The site on the head-tail adaptor of Streptococcus prophage LambdaSa04 poses a mixed chemical problem. Its strands display arginines alongside aromatic side chains, and the neighboring loops carry acidic residues. An antibody has to accommodate positive charge, negative charge and nonpolar surface at close quarters.

Target sequence: MKIAPLSKRVFFEKRVIVKDAIGNESSQWQQLFSRWCSCKVLLETEGTTTVMVKNIHQLRFTLRYDSSIRELDSQTTRLRFEDKFYNIKAIDSLTYPQEIILIDATEEVQYANN

Starting antibody Fv: VH: QVQLQESGPGLVKPSETLSLTCTVSGFSVSSYDLHWVRQAPGKGLEWLGVIEESGETYYNTPFTSRLTISVDTSKNQFSLKLSSVTAADTAVYYCARDDLSPFDHWGQGTLVTVSS VL: EIVLTQSPDFQSVTPKEKVTITCRASQSVYDDLHWYQQKPDQSPKLLIKHATTLESGIPSRFSGSGSGTDFTLTINSLEAEDAATYYCQQGTSLPNTFGQGTKLEIK

Structure prediction before any mutation:
């Protein structure tokens, strides 16, 4: 099994709901942990529907096997990598069991920006 | 109170193994990435390696064949072993906690001298 | 390996003056650049994290700026206790690396 060097750092964040003293709710991103990874670009596409045209990267992260990552809720967990946020699309812990986890993620789109 | 404390022999003979332990309090060794950094007298800081919160280790290139970092969760400690030492390995050795990138807490440092 | 080059290596300064120390990275480290102060016979102490964020308990005369490859640590009104060696460090890529250090002395 050939793996790229795991020399880059990716941070995992979880969406949490926080209430203030009077019951108002807000959503916050709470940092969980980081992992050393390698990363490659799968696809660069433009967002083409009803939003502004923008280059969007799809990335594949390669990490060492880790049961904490396999058990993440991808609906409430995002990645921070090199000043950008990525939404998790797939976590593959089955192709290389007990050795490698692959995470496919798409860059988070910011509407009404530059 | 977050604290880290290095311990180990201050004198090591050439060709032998330098062995240090970092004892931590105020947090669990299994919850943070933990680093070893050294500083030769009068010189700058040199990163040696890290043990990830997951248990995986990564070492700086010159040390990949000589360095071992390990953790003992039952004692809340992590350790460094550097084999085949020479006088060039004389330095103050620091352990440090990685708080999602910056090293936010450091031990006091311990001087290790490699001499006959 | 990302090389961090600090400037100057050494500076002798008068109290109350503004001091600027720079750190240049050989490739982008984004905002993942941190500053440490090390006084004689002491361990390093974190001053600035993520290029611009002041660590809790650090005096407000310290500030950081920059992103990508060019970073600056500023001490707005130098005090005698600020005599120390200052290091930048990047955490974006293995191996983690430090700048060579900038020694500040008080006149």
């Amino acid at each position: 099994m050939k793996i790229a060097p795991l020399s880059k750092r990716v941070f995992f964040e979880k969406r949490v709901i926080v209430k203030d003293a009077i019951g108002n709710e807000s959503s916050q991103w709470q940092q969980l942990f980081s992992r050393w990874c390698s990363c490659k670009v799968l696809l660069e596409t433009e967002g083409t529907t009803t939003v502004m045209v923008k280059n969007i990267h799809q990335l594949r992260f390669t990490l060492r096997y880790d049961s904490s990552i396999r058990e993440l809720d991808s609906q409430t967990t995002r990645l921070r990598f090199e000043d950008k946020f990525y939404n998790i699309k797939a976590i593959d812990s089955l192709t290389y069991p007990q050795e490698i986890i692959l995470i496919d993620a798409t860059e988070e789109v910011q509407y009404a920006n530059n | 109170q977050v604290q880290l404390q290095e311990s180990g022999p201050g004198l090591v003979k050439p060709s032998e193994t330098l062995s240090l332990t970092c004892t931590v309090s105020g947090f669990s060794v299994s919850s943070y990435d933990l680093h070893w950094v050294r500083q030769a007298p009068g010189k700058g800081l040199e990163w040696l390696g890290v043990i990830e919160e997951s248990g995986e280790t990564y070492y700086n290139t010159p040390f990949t064949s000589r360095l071992t970092i390990s953790v003992d969760t039952s004692k809340n400690q992590f350790s460094l072993k550097l084999s085949s030492v020479t006088a060039a390995d004389t330095a103050v050795y620091y352990c440090a906690r990685d708080d999602l990138s910056p090293f936010d807490h450091w031990g006091q440092g311990t001087l290790v001298t490699v001499s006959s | 390996e990302i090389v961090l080059t600090q400037s100057p290596d050494f500076q002798s300064v008068t109290p109350k003056e503004k001091v600027t120390i720079t750190c240049r990275a050989s490739q982008s480290v984004y905002d993942d650049l941190h500053w440490y102060q090390q006084k004689p016979d002491q361990s390093p102490k974190l001053l600035i994290k993520h290029a611009t964020t002041l660590e809790s308990g650090i005096p407000s005369r310290f500030s950081g700026s920059g992103s990508g490859t060019d970073f600056t640590l500023t001490i707005n009104s130098l005090e005698a206790e600020d005599a120390a060696t200052y290091y930048c460090q990047q955490g974006t890529s293995l191996p983690n690396t430090f700048g060579q250090g900038t020694k500040l002395e008080i006149k």

Every structure here is predicted, and every shift in binding is a computational model's judgment rather than a measurement. Residues are numbered sequentially along each chain, without an antibody numbering scheme. Each trial alters the parent sequence, the best design up to that point, and is compared with it.

At the start, heavy-chain D33 and D98 form salt bridges with target R9, heavy-chain E53 pairs with target R35, and heavy-chain E56 with target R64. Heavy-chain E52 and Y58 and light-chain L94 gather around target W36.

The first trial, heavy-chain L100→P, is favored by the calculation. In CDR-H3, the leucine rests against target F11, Q31 and F33, while proline keeps F11 and Q31 but gives up F33. Proline may help by restraining the loop in this background, though the contacts do not explain the gain. The change enters the parent sequence.

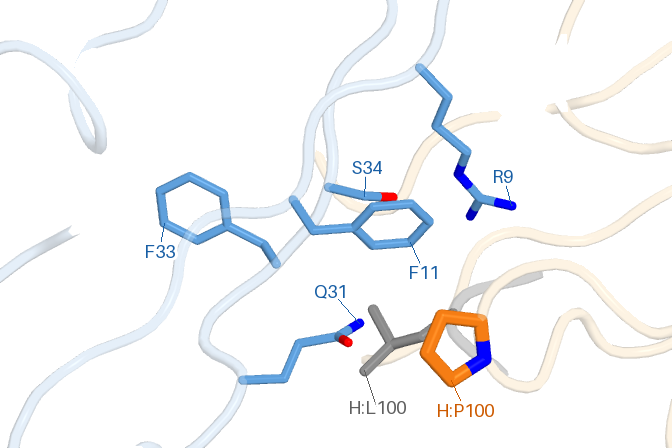
Heavy-chain L100→P near target F11, Q31 and F33, with the old side chain in gray, the new one in orange and target residues in blue. Dashes in these pictures mark polar contacts in a single prediction; the text follows the consensus of the predictions, so the two can differ.

Light-chain D31→T/L94→D is far inferior by the score. Light-chain D31 sits near the like charge of target D83. Light-chain L94, in CDR-L3, lies against target S7 and W36 and makes a backbone-to-backbone hydrogen bond with S7. The variant cannot be placed reliably on the target, so its contacts are unknown. A carboxylate is a plausible misfit beside the tryptophan ring, but the changes are not tested separately.

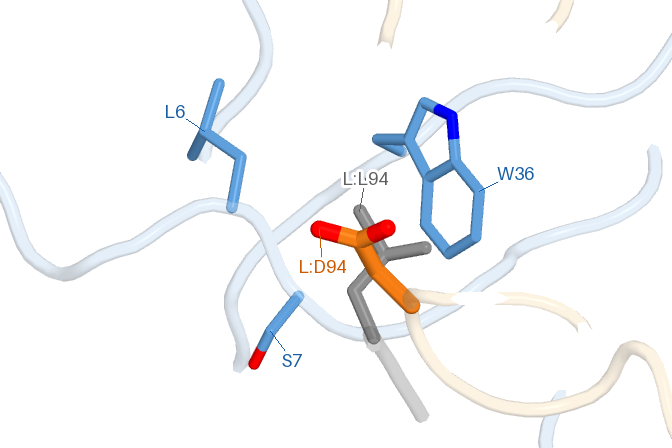
Light-chain L94→D beside target L6, S7 and W36.

Heavy-chain E52→Q / light-chain L94→I is expected to be a much weaker binder. In the parent sequence, E52 of CDR-H2 touches target R35 and W36, forms a salt bridge with R35 and hydrogen-bonds to the W36 backbone, though it also lies near acidic target D66. Glutamine removes the charge, and isoleucine moves the branch of the other side chain closer to its backbone. Either could upset the fit around W36, and there is no dependable model of the complex to say which.

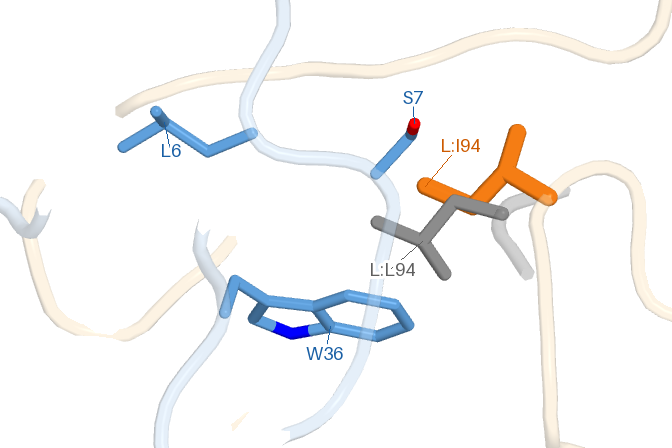
Light-chain L94→I with target L6, S7 and W36.

The calculation strongly disfavors heavy-chain E56→G / light-chain L94→I. Glycine removes the side chain that lies along target R64 and pairs with its charge, and again the binding geometry is uncertain. Since this trial and the previous one share the isoleucine, suspicion falls on light-chain position 94, where being hydrophobic may not be enough.

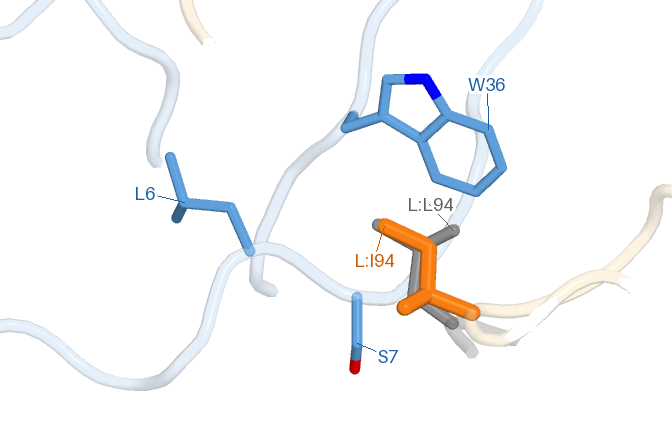
Target L6, S7 and W36 around light-chain L94→I.

Heavy-chain E56→R/Y58→D scores as far inferior. The first change puts a positive charge where the parent sequence has a salt bridge to target R64. The second swaps an aromatic ring resting on target W36 for a small acid. Repulsion and lost packing are both reasonable explanations, although the prediction settles on no trustworthy arrangement.

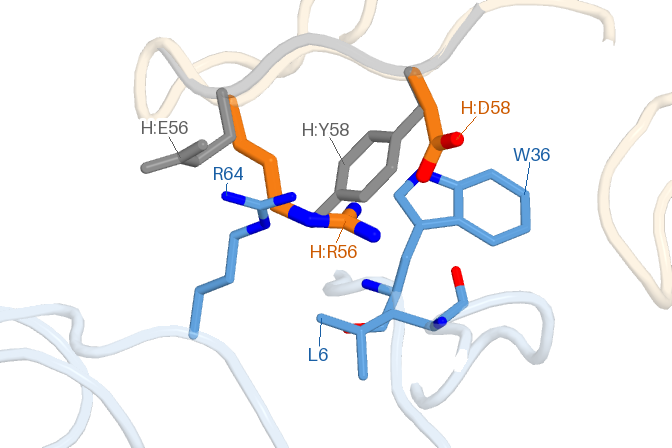
Heavy-chain E56→R/Y58→D laid onto the earlier design's pose, with target L6, W36 and R64.

Heavy-chain E56→S / light-chain D31→S is expected to be a stronger binder. In CDR-L1, S31 replaces a like-charge encounter with hydrogen bonds to target D83, including one through backbone. Heavy-chain S56 gives up the salt bridge and only grazes target R64, but heavy-chain T57 gains a backbone hydrogen bond to that arginine and heavy-chain Y58 settles against it. Light-chain T92 also gains a main-chain hydrogen bond with target R9. Relief of repulsion and the new arrangement around R64 may both contribute, and both serines are carried forward.

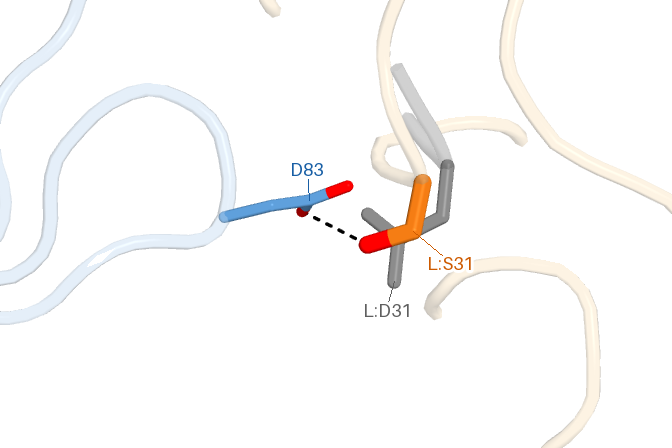
Light-chain D31→S next to target D83.

Heavy-chain S54→D is strongly disfavored by the calculation. The serine makes only glancing contact with target R35 and D66. Aspartate reaches R35 and forms a salt bridge, but it also brings negative charge close to D66. Heavy-chain E52 gains a hydrogen bond to target W36, while heavy-chain T57 and Y58 lose their hold on target R64. The repulsion and those losses appear to outweigh the new ion pair, a reminder to check an arginine's neighbors before offering it an acid.

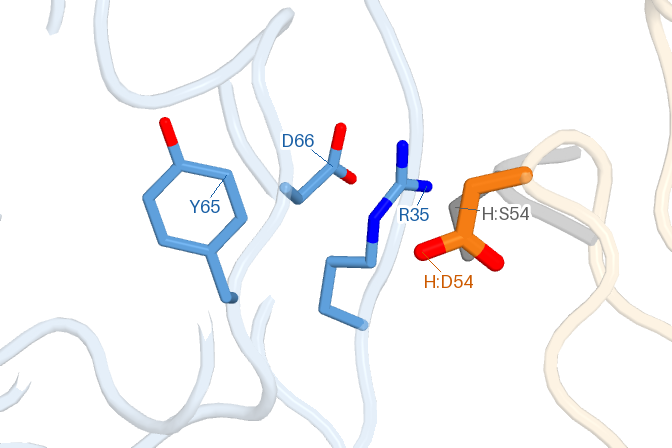
Heavy-chain S54→D among target R35, Y65 and D66.

Heavy-chain P100→L / light-chain N96→L is superior by the score. In this parent sequence the proline touches only target Q31, and the restored leucine covers F11 and F33 as well. Light-chain residue 96 just brushes target W36 before and after. Heavy-chain Y58 picks up target L6, while hydrogen bonds from heavy-chain D33 to target S34 and from light-chain T92 to target R9 disappear. Wider nonpolar contact may help, but proline beats leucine in the first trial, so the gain could depend on the altered background or on light-chain L96. Both leucines join the parent sequence.

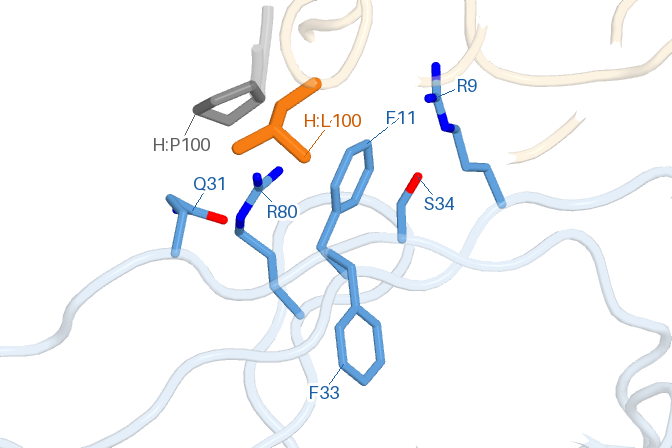
Heavy-chain P100→L facing target F11, Q31 and F33.

Light-chain D32→I/L96→T is expected to bind more weakly. D32 has no lasting contact with the target, whereas isoleucine reaches target F11. Threonine loses the faint contact with target W36. Heavy-chain S101 now meets target R9 and F11, and light-chain G91 makes a backbone hydrogen bond to R9. However, heavy-chain D33 loses its salt bridge to R9, and heavy-chain E52 and Y58 slip off target R35 and L6, respectively. The new contacts seem a poor exchange for the old ones.

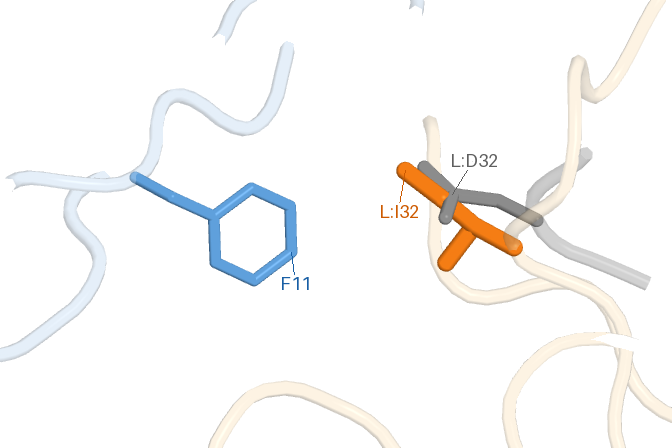
Light-chain D32→I beside target F11.

By the score, heavy-chain E52→Y/T57→E is far inferior. Tyrosine still lies against target W36, but it hydrogen-bonds to the backbone of target L6 instead of W36 and no longer leans on R35. Glutamate at position 57 finds no stable partner, and the backbone bond to target R64 goes. Heavy-chain Y58 leaves W36 and R64, and the contacts around target R9 rearrange as in the previous trial, again costing the heavy-chain D33 salt bridge. This broad disturbance probably accounts for the drop.

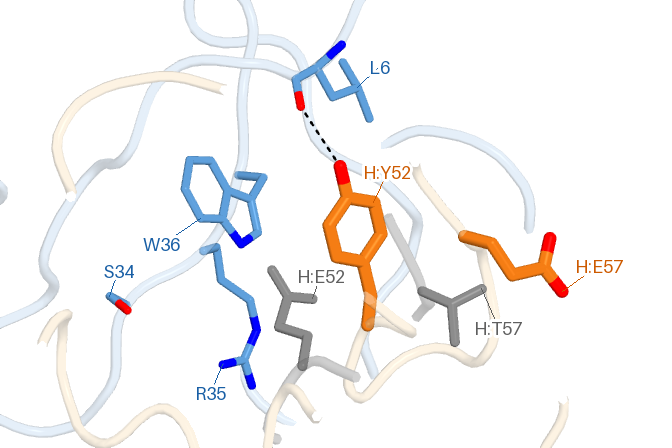
Heavy-chain E52→Y/T57→E with target L6, S34, R35 and W36.

Heavy-chain D98→W is expected to be a far weaker binder. The aspartate in CDR-H3 forms a salt bridge with target R9, while the tryptophan lies against target W36 instead. Heavy-chain E52 gains a salt bridge to R9, evidently without making up the difference. As a lone change, this points directly at position 98, though lost charge and added bulk could both be responsible.

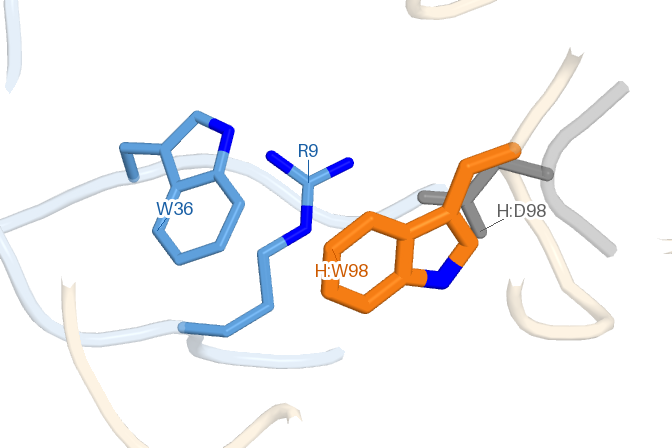
Heavy-chain D98→W near target R9 and W36.

Light-chain T92→E/L94→Y is heavily disfavored by the calculation. T92 only skims target S7, K8 and R9, so an acid there might seem a match for the basic residues. Yet the variant has no well-defined binding position. Tyrosine may be too large for the space that leucine fills between target S7 and W36, although the glutamate could share the blame.

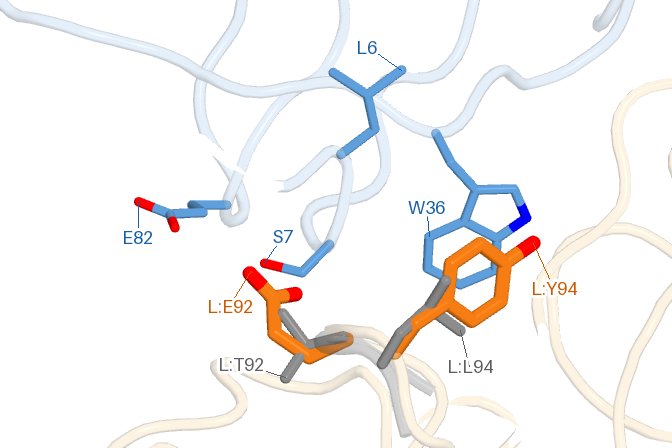
Light-chain T92→E/L94→Y laid onto the earlier design's pose, with target L6, S7, W36 and E82.

Heavy-chain E52→D / light-chain L94→Y also scores as far inferior. Aspartate keeps the charge but shortens the side chain that contacts target R35 and reaches the W36 backbone. Tyrosine again replaces the leucine beside target S7 and W36. The predicted complex is too uncertain to interpret, so lost reach and crowding remain inferences.

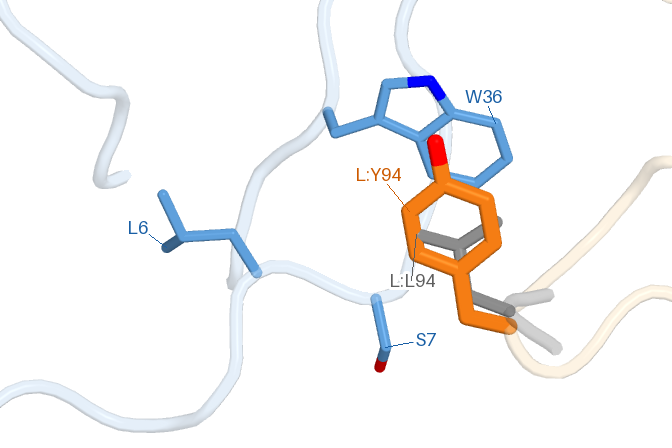
Light-chain L94→Y alongside target L6, S7 and W36.

Heavy-chain S56→G is about level with the parent sequence by the score. Here the serine rests against target R64. Glycine hardly reaches it, and heavy-chain Y58 loses contact with target L6. This side chain seems to contribute little, which adds to the suspicion that light-chain L94→I is the costly part of its earlier pairing with glycine. The serine stays.

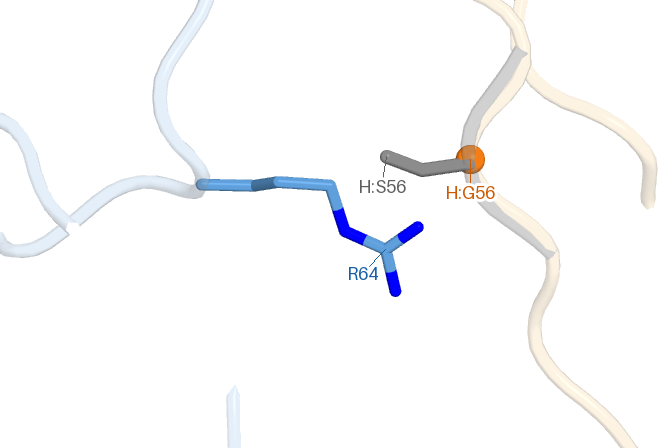
Heavy-chain S56→G next to target R64.

Light-chain S93→L is neither favored nor disfavored by the calculation. Serine lies at the fringe of target S7 and K8, and leucine makes fuller contact with both. Covering these polar residues with a nonpolar side chain apparently earns little, and the change is not kept.

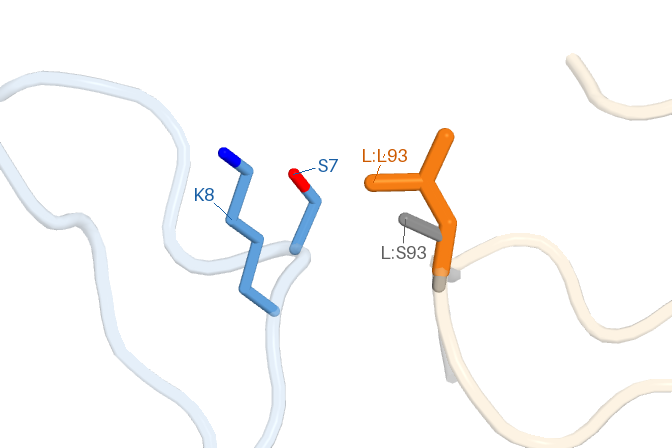
Light-chain S93→L beside target S7 and K8.

The best design overall comes from the eighth trial and is expected to be a much stronger binder than the start, with a confidently predicted interface. It carries heavy-chain E56→S and light-chain D31→S/N96→L, with heavy-chain position 100 back at its original leucine.

Final sequence: VH: QVQLQESGPGLVKPSETLSLTCTVSGFSVSSYDLHWVRQAPGKGLEWLGVIEESGSTYYNTPFTSRLTISVDTSKNQFSLKLSSVTAADTAVYYCARDDLSPFDHWGQGTLVTVSS VL: EIVLTQSPDFQSVTPKEKVTITCRASQSVYSDLHWYQQKPDQSPKLLIKHATTLESGIPSRFSGSGSGTDFTLTINSLEAEDAATYYCQQGTSLPLTFGQGTKLEIK

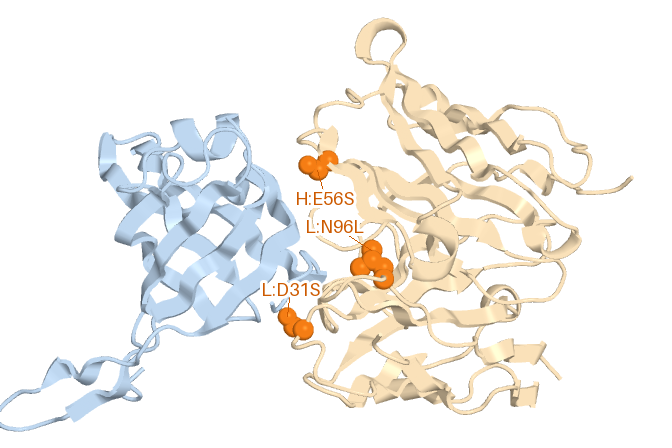
The whole final complex, with the target in pale blue, the binder in pale orange and the side chains that differ from the start as orange spheres.

For this target, the predictions favor acids in particular places: heavy-chain D33 and D98 at target R9, heavy-chain E53 at target R35, and heavy-chain E52 reaching the backbone of target W36. Target R64 does not appear to need an acid, since a small residue at heavy-chain 56 serves well alongside T57 and Y58. Near target E82 and D83, the favored design offers the neutral hydrogen-bonding groups of light-chain Y30 and S31.

The predicted nonpolar contacts center on heavy-chain Y58 and light-chain L94 around target W36, with light-chain L96 at its edge. Heavy-chain 100 faces target F11, Q31 and F33, and can be leucine or proline depending on context. Every variant that replaces light-chain L94 fares far worse, though always with a second change, so leucine is the prudent choice there.

The calculations argue against acids close to target D66 or D83, against a bulky aromatic in place of heavy-chain D98, and probably against one at heavy-chain 52. They also discourage gaining extra packing at the cost of the existing salt bridges to target R9.